# A minibinder for the Caminibacter outer membrane lipoprotein carrier protein

A tryptophan, set on a strand among aliphatic side chains, marks this site on the outer membrane lipoprotein carrier protein of Caminibacter. The binder is a helical miniprotein of 78 residues.

Target: MKKIILFLSAVFLFALTPPKEFSAKFVQTVKSQDQTITYKGDVYKKGEEIVWKYTYPTEKTIWIKNKIYIYEPDLMQLTIANKKNATLNEILKKAKKIKDDLYETKVDNKTIYFIYDKTLKKLYYTDDLGNKVEIKFFDQKNSAPSDVFKLNYLADVDVVHEN

Starting design: MDDDPLYFILIFLLPNPSLMEYMKNQGNPDLYNALQDAYEDYKDRRENGRPPSSDERRRFRRILREASKFIAKYFVII

A model of the two together, with the target as the first chain:
Amino acid sequence: MKKIILFLSAVFLFALTPPKEFSAKFVQTVKSQDQTITYKGDVYKKGEEIVWKYTYPTEKTIWIKNKIYIYEPDLMQLTIANKKNATLNEILKKAKKIKDDLYETKVDNKTIYFIYDKTLKKLYYTDDLGNKVEIKFFDQKNSAPSDVFKLNYLADVDVVHEN
Amino acid sequence: MDDDPLYFILIFLLPNPSLMEYMKNQGNPDLYNALQDAYEDYKDRRENGRPPSSDERRRFRRILREASKFIAKYFVII
């Protein structure tokens, strides 16, 4: 006699429903071997659009729209690139709850972990170069100013296209 | 003791050994060498109180622009 064992798929009760708009302050650390590099700034989300506005150590704004726009005013440069990786939106939407407030998303042949308790608290992963990346979020609001999503770079920039 | 943003870009770029080793080995050793030379020159100028001229700053900015373009290919943007 063959025993047929039916495994009921454990359906995790929820995918996260991230807010349509938010803003937060962030601190990012990148650990490479013995060295740790710290960046600070603000992050904004409006629908599918995301803006990472770095304010430390120098100014850098990254608009994630249909393309990626990277503005570095100290270099007088705007870089326009195609999206190559899952965005923060996709990471939050595709997550599985591991335990408590810990979530895991597997995308682009990498695993991304984050802590979500009413708001996004921390996100961490290993990048393609083996660096340990951690982003802590705080002072989250469920709104974002509309102006930060506009490409308000100075007209006197060198525009570069990267594939 | 100037808060020179070009110097800050250099000192936050170069401490990433994984990125610098990748740049050296993935067919851009000239950019790697230019970044190392720029760092040593800027460091010497700061230690000896010799700020770069406008022309020297333009040269540093061009080197950093090339580094930024290289990094944009490999930086994970979420």

All structures and binding changes described here are computed predictions, not observations. Each mutant is built on the working design, the best so far, and compared with it.

## Phe75Pro

With Phe75Pro, predicted binding gets worse. In the binder's terminal loop, Phe75 has no steady contact, and proline only grazes the target's Asn85. Far along the chain, binder Ser18 loses its hydrogen bonding to target Ser32. Proline's rigid backbone may shift how the binder sits.

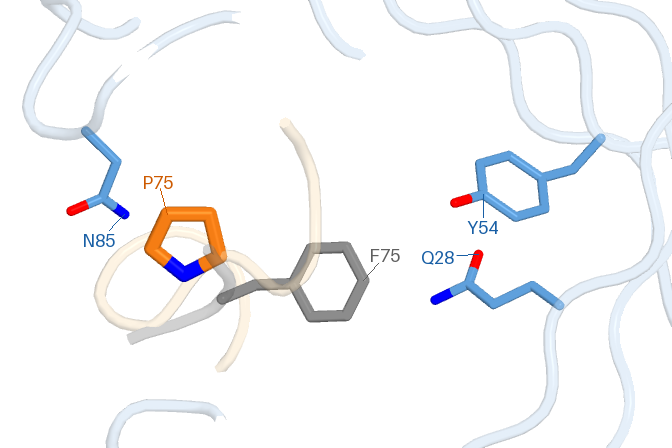
Phe75Pro near target Gln28, Tyr54 and Asn85, with the old side chain gray, the new one orange and target residues blue. In every panel, a dashed line is a polar contact in that particular model; a bond that most other predictions lack is treated as absent in the text.

## Pro17His/Leu19Val/Arg65Trp

The prediction for Pro17His/Leu19Val/Arg65Trp is a setback. In helix 2, His17 trades proline's contacts with target Ser32, Gln33 and Gln35 for Ile37 and a hydrogen bond to Tyr39, while Val19 still meets target Leu129. In helix 4, Trp65 lies against target Gln77 and Val160 but gives up arginine's hydrogen bonds to the Leu75 and Met76 backbone. No single change can be blamed.

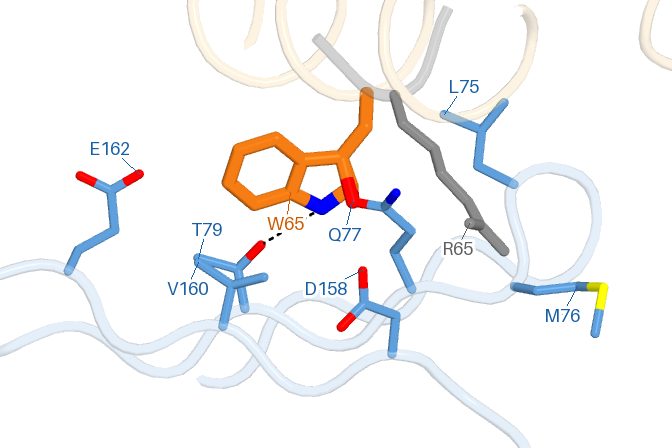
Arg65Trp with target Leu75, Met76, Gln77, Asp158 and Val160.

## Pro17Val/Leu64Pro/Lys69Arg

Given Pro17Val/Leu64Pro/Lys69Arg, the mutant is expected to fall far short of the working design. It cannot be placed reliably on the target, so its contacts are unknown. Previously, Leu64 rested on target Leu75 and Lys69 on Val160. Proline inside helix 4 is a plausible culprit, since it lacks the amide hydrogen a helix uses.

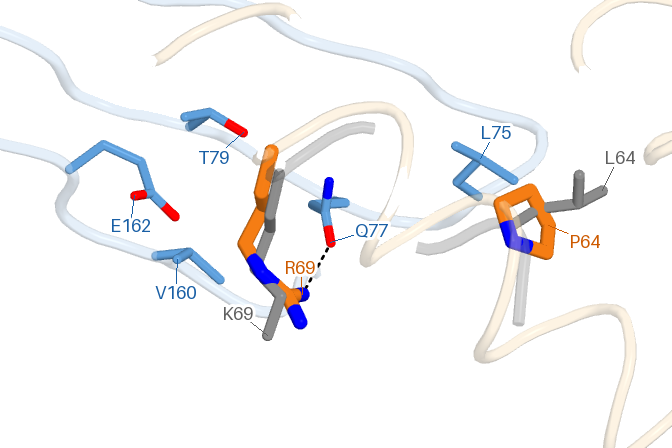
Lys69Arg and Leu64Pro with target Leu75, Gln77 and Val160.

## Pro5Thr/Leu19Lys/Arg61Ala

Swapping in Pro5Thr/Leu19Lys/Arg61Ala is predicted to leave a much weaker binder, again with no dependable placement. Pro5, in helix 1, had touched target Asp74. Lys19 brings charge where leucine met target Leu129, and Ala61 cannot reproduce arginine's hydrogen bond to the target's Asp74 backbone. Any of these could contribute.

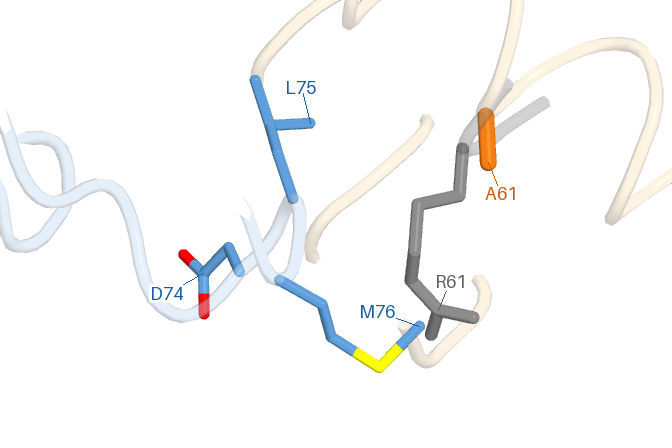
Arg61Ala with target Asp74, Leu75 and Met76.

## Ile9Leu/Phe12Ile/Ile78Leu

Modeling suggests that with Ile9Leu/Phe12Ile/Ile78Leu the binder loses affinity. In helix 1, Leu9 keeps target Thr58 and Leu75, but Ile12 abandons Ile37 and Tyr56, touching Tyr39 and Pro57. Terminal Leu78 stays against target Trp52 without the backbone hydrogen bond or the reach to Ile91 and Leu123. All three remain hydrophobic, so shape probably matters.

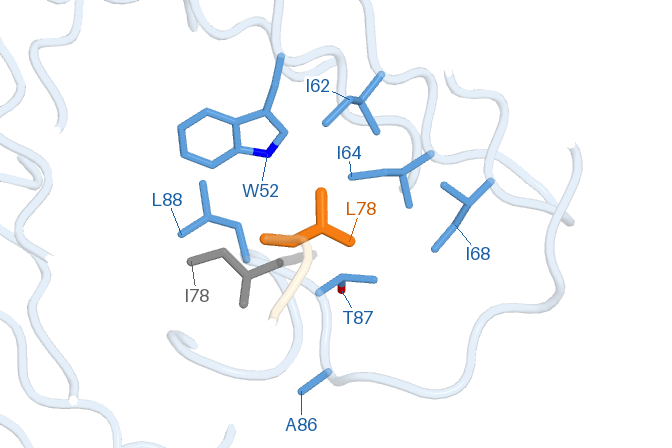
Ile78Leu with target Trp52, Ile62, Ile64 and Ile68.

## Leu6Phe

Leu6Phe gives a worse binder in the model. The helix 1 leucine only brushes target Asp74 and Leu75, whereas the ring settles on Leu75. However, binder Arg61 loses its hydrogen bond to target Asp74 and its contact with Met76, suggesting that added bulk disturbs a useful neighbor.

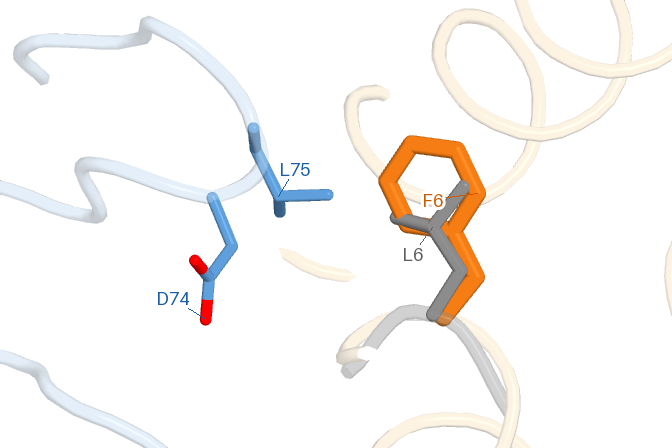
Leu6Phe with target Asp74 and Leu75.

## Val76Gln

With Val76Gln, predicted binding stays about where it was. The loop valine leans on target Asn85; glutamine merely skims Lys84, Ala86, Lys110 and Tyr125. Binder Ile78 picks up target Thr87. Valine's contact appears dispensable.

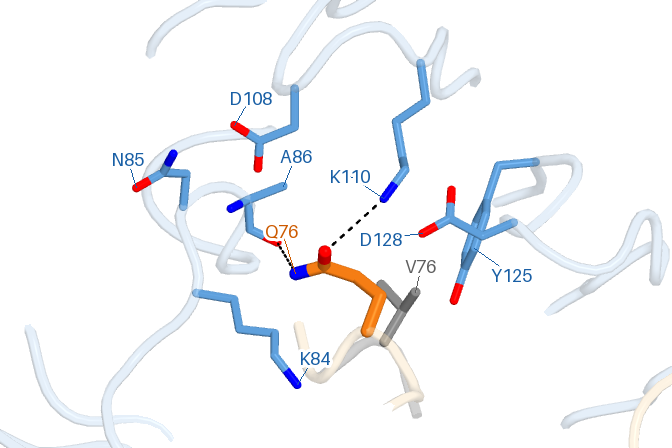
Val76Gln with target Lys84, Asn85, Ala86, Lys110 and Tyr125.

## Ala72Val

The prediction for Ala72Val is an improvement. From helix 4, alanine scarcely reaches target Ile70 and Thr79, while valine fits against Ile70 and Glu162. Its extra methyl groups probably fill spare room beside the target's strands. Binder Glu21 also gains a hydrogen bond to target Gln33. This mutant becomes the working design.

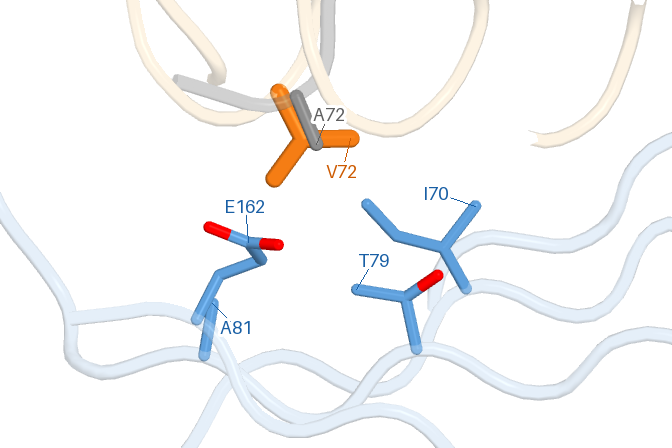
Ala72Val with target Ile70, Thr79, Ala81 and Glu162.

## Ile9Leu

Given Ile9Leu alone, the mutant is expected to bind less well than the working design. Both isomers contact target Thr58 and Leu75, yet binder Phe12, Asn16 and Pro17 lose their packing with target Tyr56, Ser32 and Gln33, respectively. Moving the side chain's branch point may nudge helix 1 out of position.

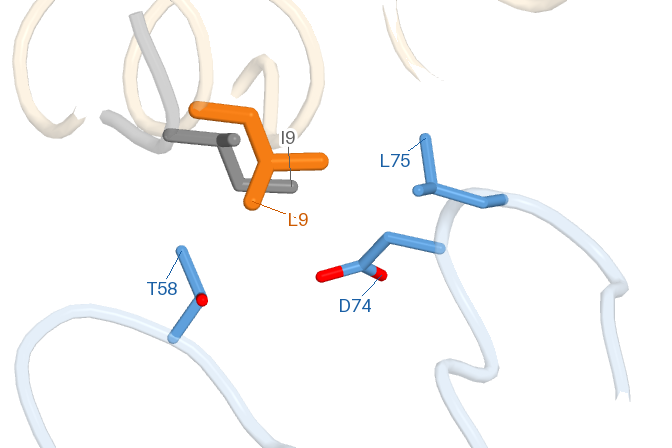
Ile9Leu with target Thr58, Asp74 and Leu75.

## Phe12Tyr/Asn16Ser/Arg61Phe

Swapping in Phe12Tyr/Asn16Ser/Arg61Phe is predicted to weaken binding greatly. Tyr12 exchanges target Tyr56 for Tyr39. The shorter Ser16, in the loop after helix 1, loses asparagine's hydrogen bond to target Ser32, and binder Ser18 lets go of Ser32 too. Phe61 covers target Leu75 and Met76 but cannot bond to the Asp74 backbone. Losing polar anchors in separate regions may explain the large drop.

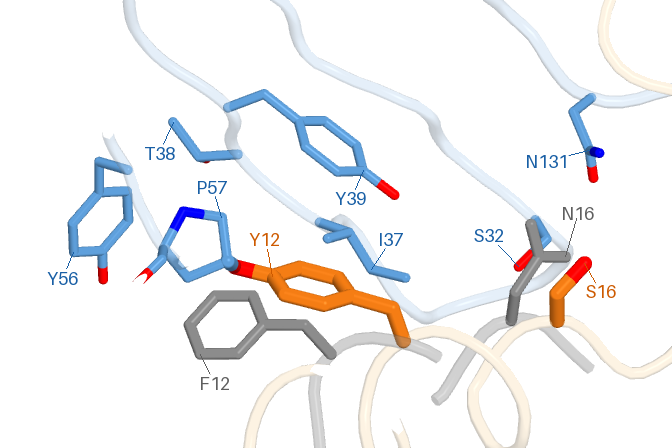
Phe12Tyr and Asn16Ser with target Ser32, Ile37, Tyr39, Tyr56 and Pro57.

## Arg65Glu

Modeling suggests that with Arg65Glu the binder loses much of its affinity. In the working design, Arg65 forms a salt bridge with target Asp158 and hydrogen bonds to the Leu75 and Met76 backbone. Glutamate forfeits these and places negative charge near Asp158, so attraction probably turns to repulsion. Binder Asn16 also detaches from target Ser32.

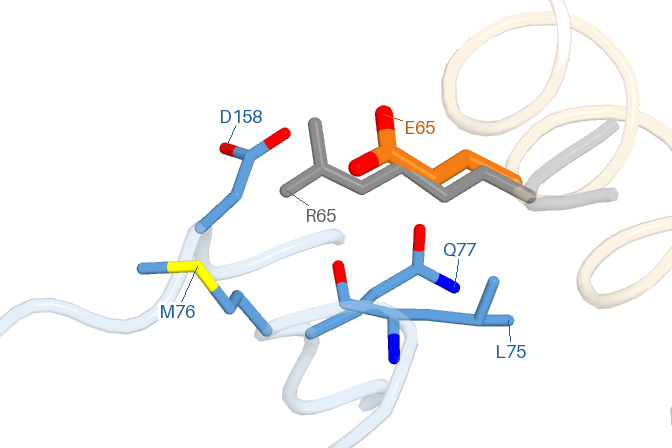
Arg65Glu with target Leu75, Met76, Gln77 and Asp158.

## Pro15Gln/Pro17Leu/Arg65Lys

Pro15Gln/Pro17Leu/Arg65Lys gives a far better binder in the model. Gln15, ending helix 1, keeps target Ile37. Leu17 retains Gln33 and Gln35 and makes a backbone hydrogen bond to target Ser32, plausibly because it has the amide hydrogen proline lacks. Lys65 preserves the salt bridge with target Asp158, though not arginine's backbone bonds. Binder Asn16 gains a hydrogen bond to target Asn131, and Phe12 reaches target Tyr39. The credit cannot be divided, and all three changes enter the working design.

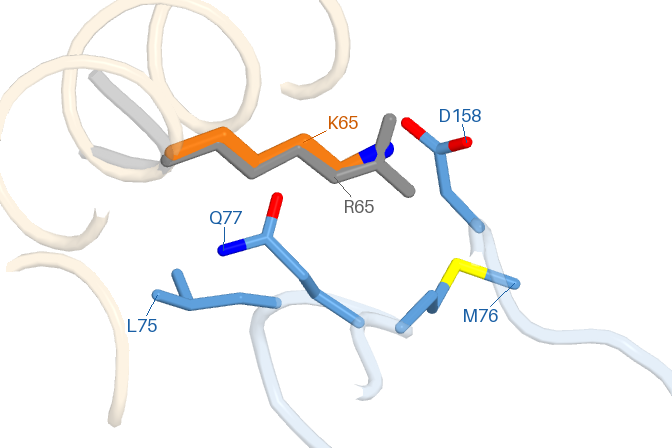
Arg65Lys with target Leu75, Met76, Gln77 and Asp158.

## Phe8Arg/Ile77Phe/Ile78Leu

With Phe8Arg/Ile77Phe/Ile78Leu, predicted binding hardly moves. In helix 1, Arg8 turns a glancing contact into packing on target Pro57 and Thr58, with a hydrogen bond to the Pro57 backbone. In the terminal loop, Phe77 leaves target Ile62, Ile68 and Ile70, and Leu78 keeps only its packing on Trp52. Gains and losses may cancel.

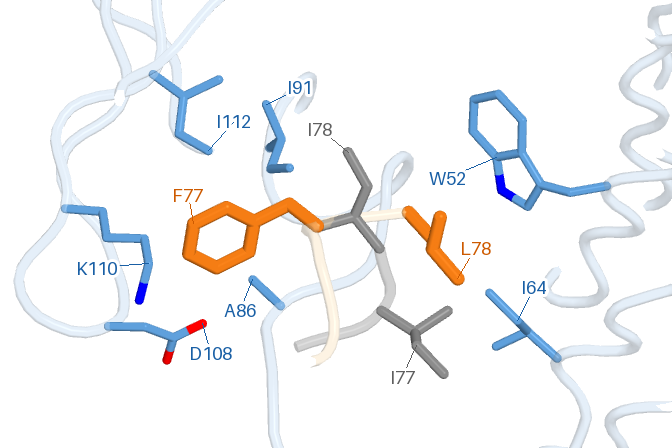
Ile78Leu and Ile77Phe with target Trp52, Ile64, Ala86 and Ile91.

## Phe8Arg/Tyr22His/Ile78Leu

The prediction for Phe8Arg/Tyr22His/Ile78Leu is roughly neutral. Arg8 again bonds to target Pro57, and His22, in helix 2, meets target Leu129 as tyrosine did. This time Leu78 preserves isoleucine's backbone bond to target Trp52 and its contacts with Ile91 and Leu123. The contacts do not explain why the added bond brings no net gain.

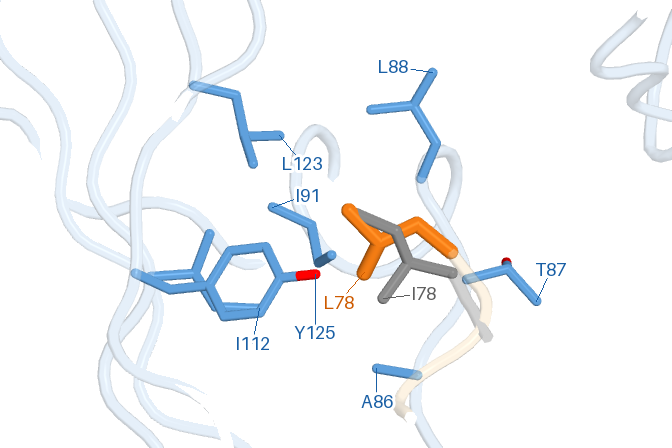
Ile78Leu with target Thr87, Leu88, Ile91 and Leu123.

## Ser68Ala/Phe75Gln/Val76Asn

Given Ser68Ala/Phe75Gln/Val76Asn, the mutant is expected to bind about as well as the working design. Ala68, in helix 4, drops serine's hydrogen bond to target Glu72. Gln75 leaves target Leu129, which Phe75 contacts in the working design, and Asn76 only skims Asn85 and nearby residues. A new backbone hydrogen bond from binder Ile77 to target Asn85 may compensate.

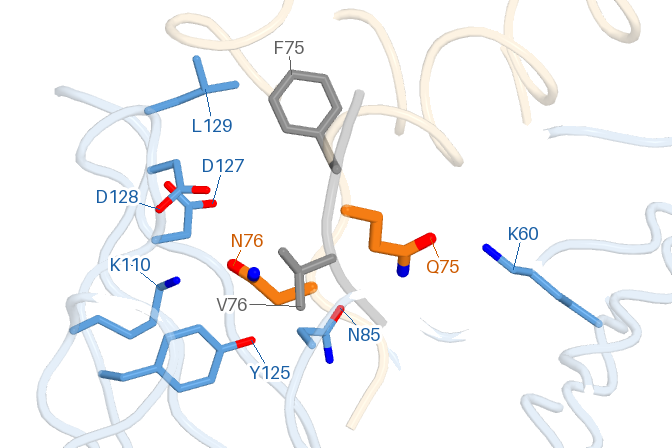
Val76Asn and Phe75Gln with target Lys60, Asn85, Lys110 and Leu129.

## Leu19Tyr/Val76Asn/Ile77Phe

Swapping in Leu19Tyr/Val76Asn/Ile77Phe is predicted to leave an about equally good binder. Tyr19 still covers target Leu129, Asn76 adds a hydrogen bond to target Asn85, and here Phe77 occupies isoleucine's place against target Ile62, Ile68 and Ile70. These hydrophobic surfaces seem to accept aromatic rings with little net effect.

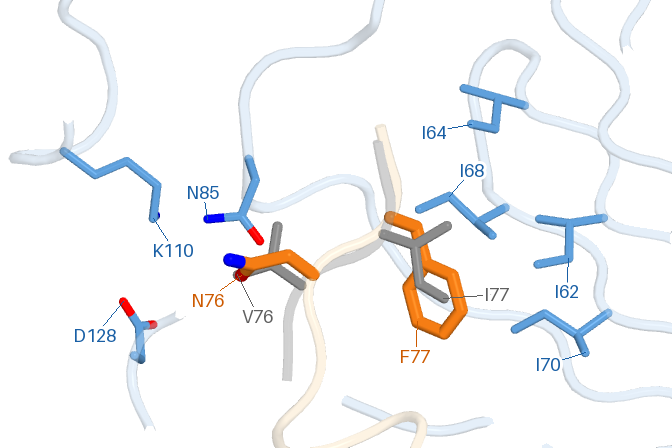
Ile77Phe and Val76Asn with target Ile62, Ile68, Ile70 and Asn85.

## What the target asks of a binder

The best design carries Pro15Gln/Pro17Leu/Arg65Lys/Ala72Val. It is predicted to bind far better than the starting design, with a confidently modeled interface.

Final design: MDDDPLYFILIFLLQNLSLMEYMKNQGNPDLYNALQDAYEDYKDRRENGRPPSSDERRRFRRILKEASKFIVKYFVII

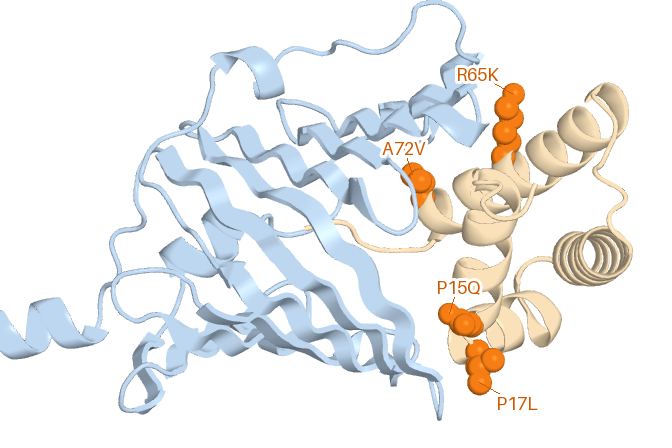
The final complex, with the target pale blue, the binder pale orange and the changed side chains as orange spheres.

Along helix 4, the predictions favor a positive side chain at 65 facing target Asp158, and valine over alanine at 72 beside target Ile70. The best design also keeps Arg61 and Leu64 against target Leu75. In helix 1, isoleucine is preferred to leucine at 9 and leucine to phenylalanine at 6, while Phe12 spans target Ile37, Tyr39, Tyr56 and Pro57.

Around target Ser32, the predictions favor hydrogen bonds from binder Asn16, Ser18 and the backbone at 17, with Gln15 and Leu17 supported only together with Lys65. Hydrophobic residues at 77 and 78 cover the target's aliphatic patch and Trp52, though their exact identity seems less critical, and position 76 accepts polar amides.

The predictions argue against negative charge at 65 and proline at 75. On the weaker evidence of combined changes, they also discourage proline within helix 4 and replacements that remove the hydrogen bonds of Asn16 or Arg61.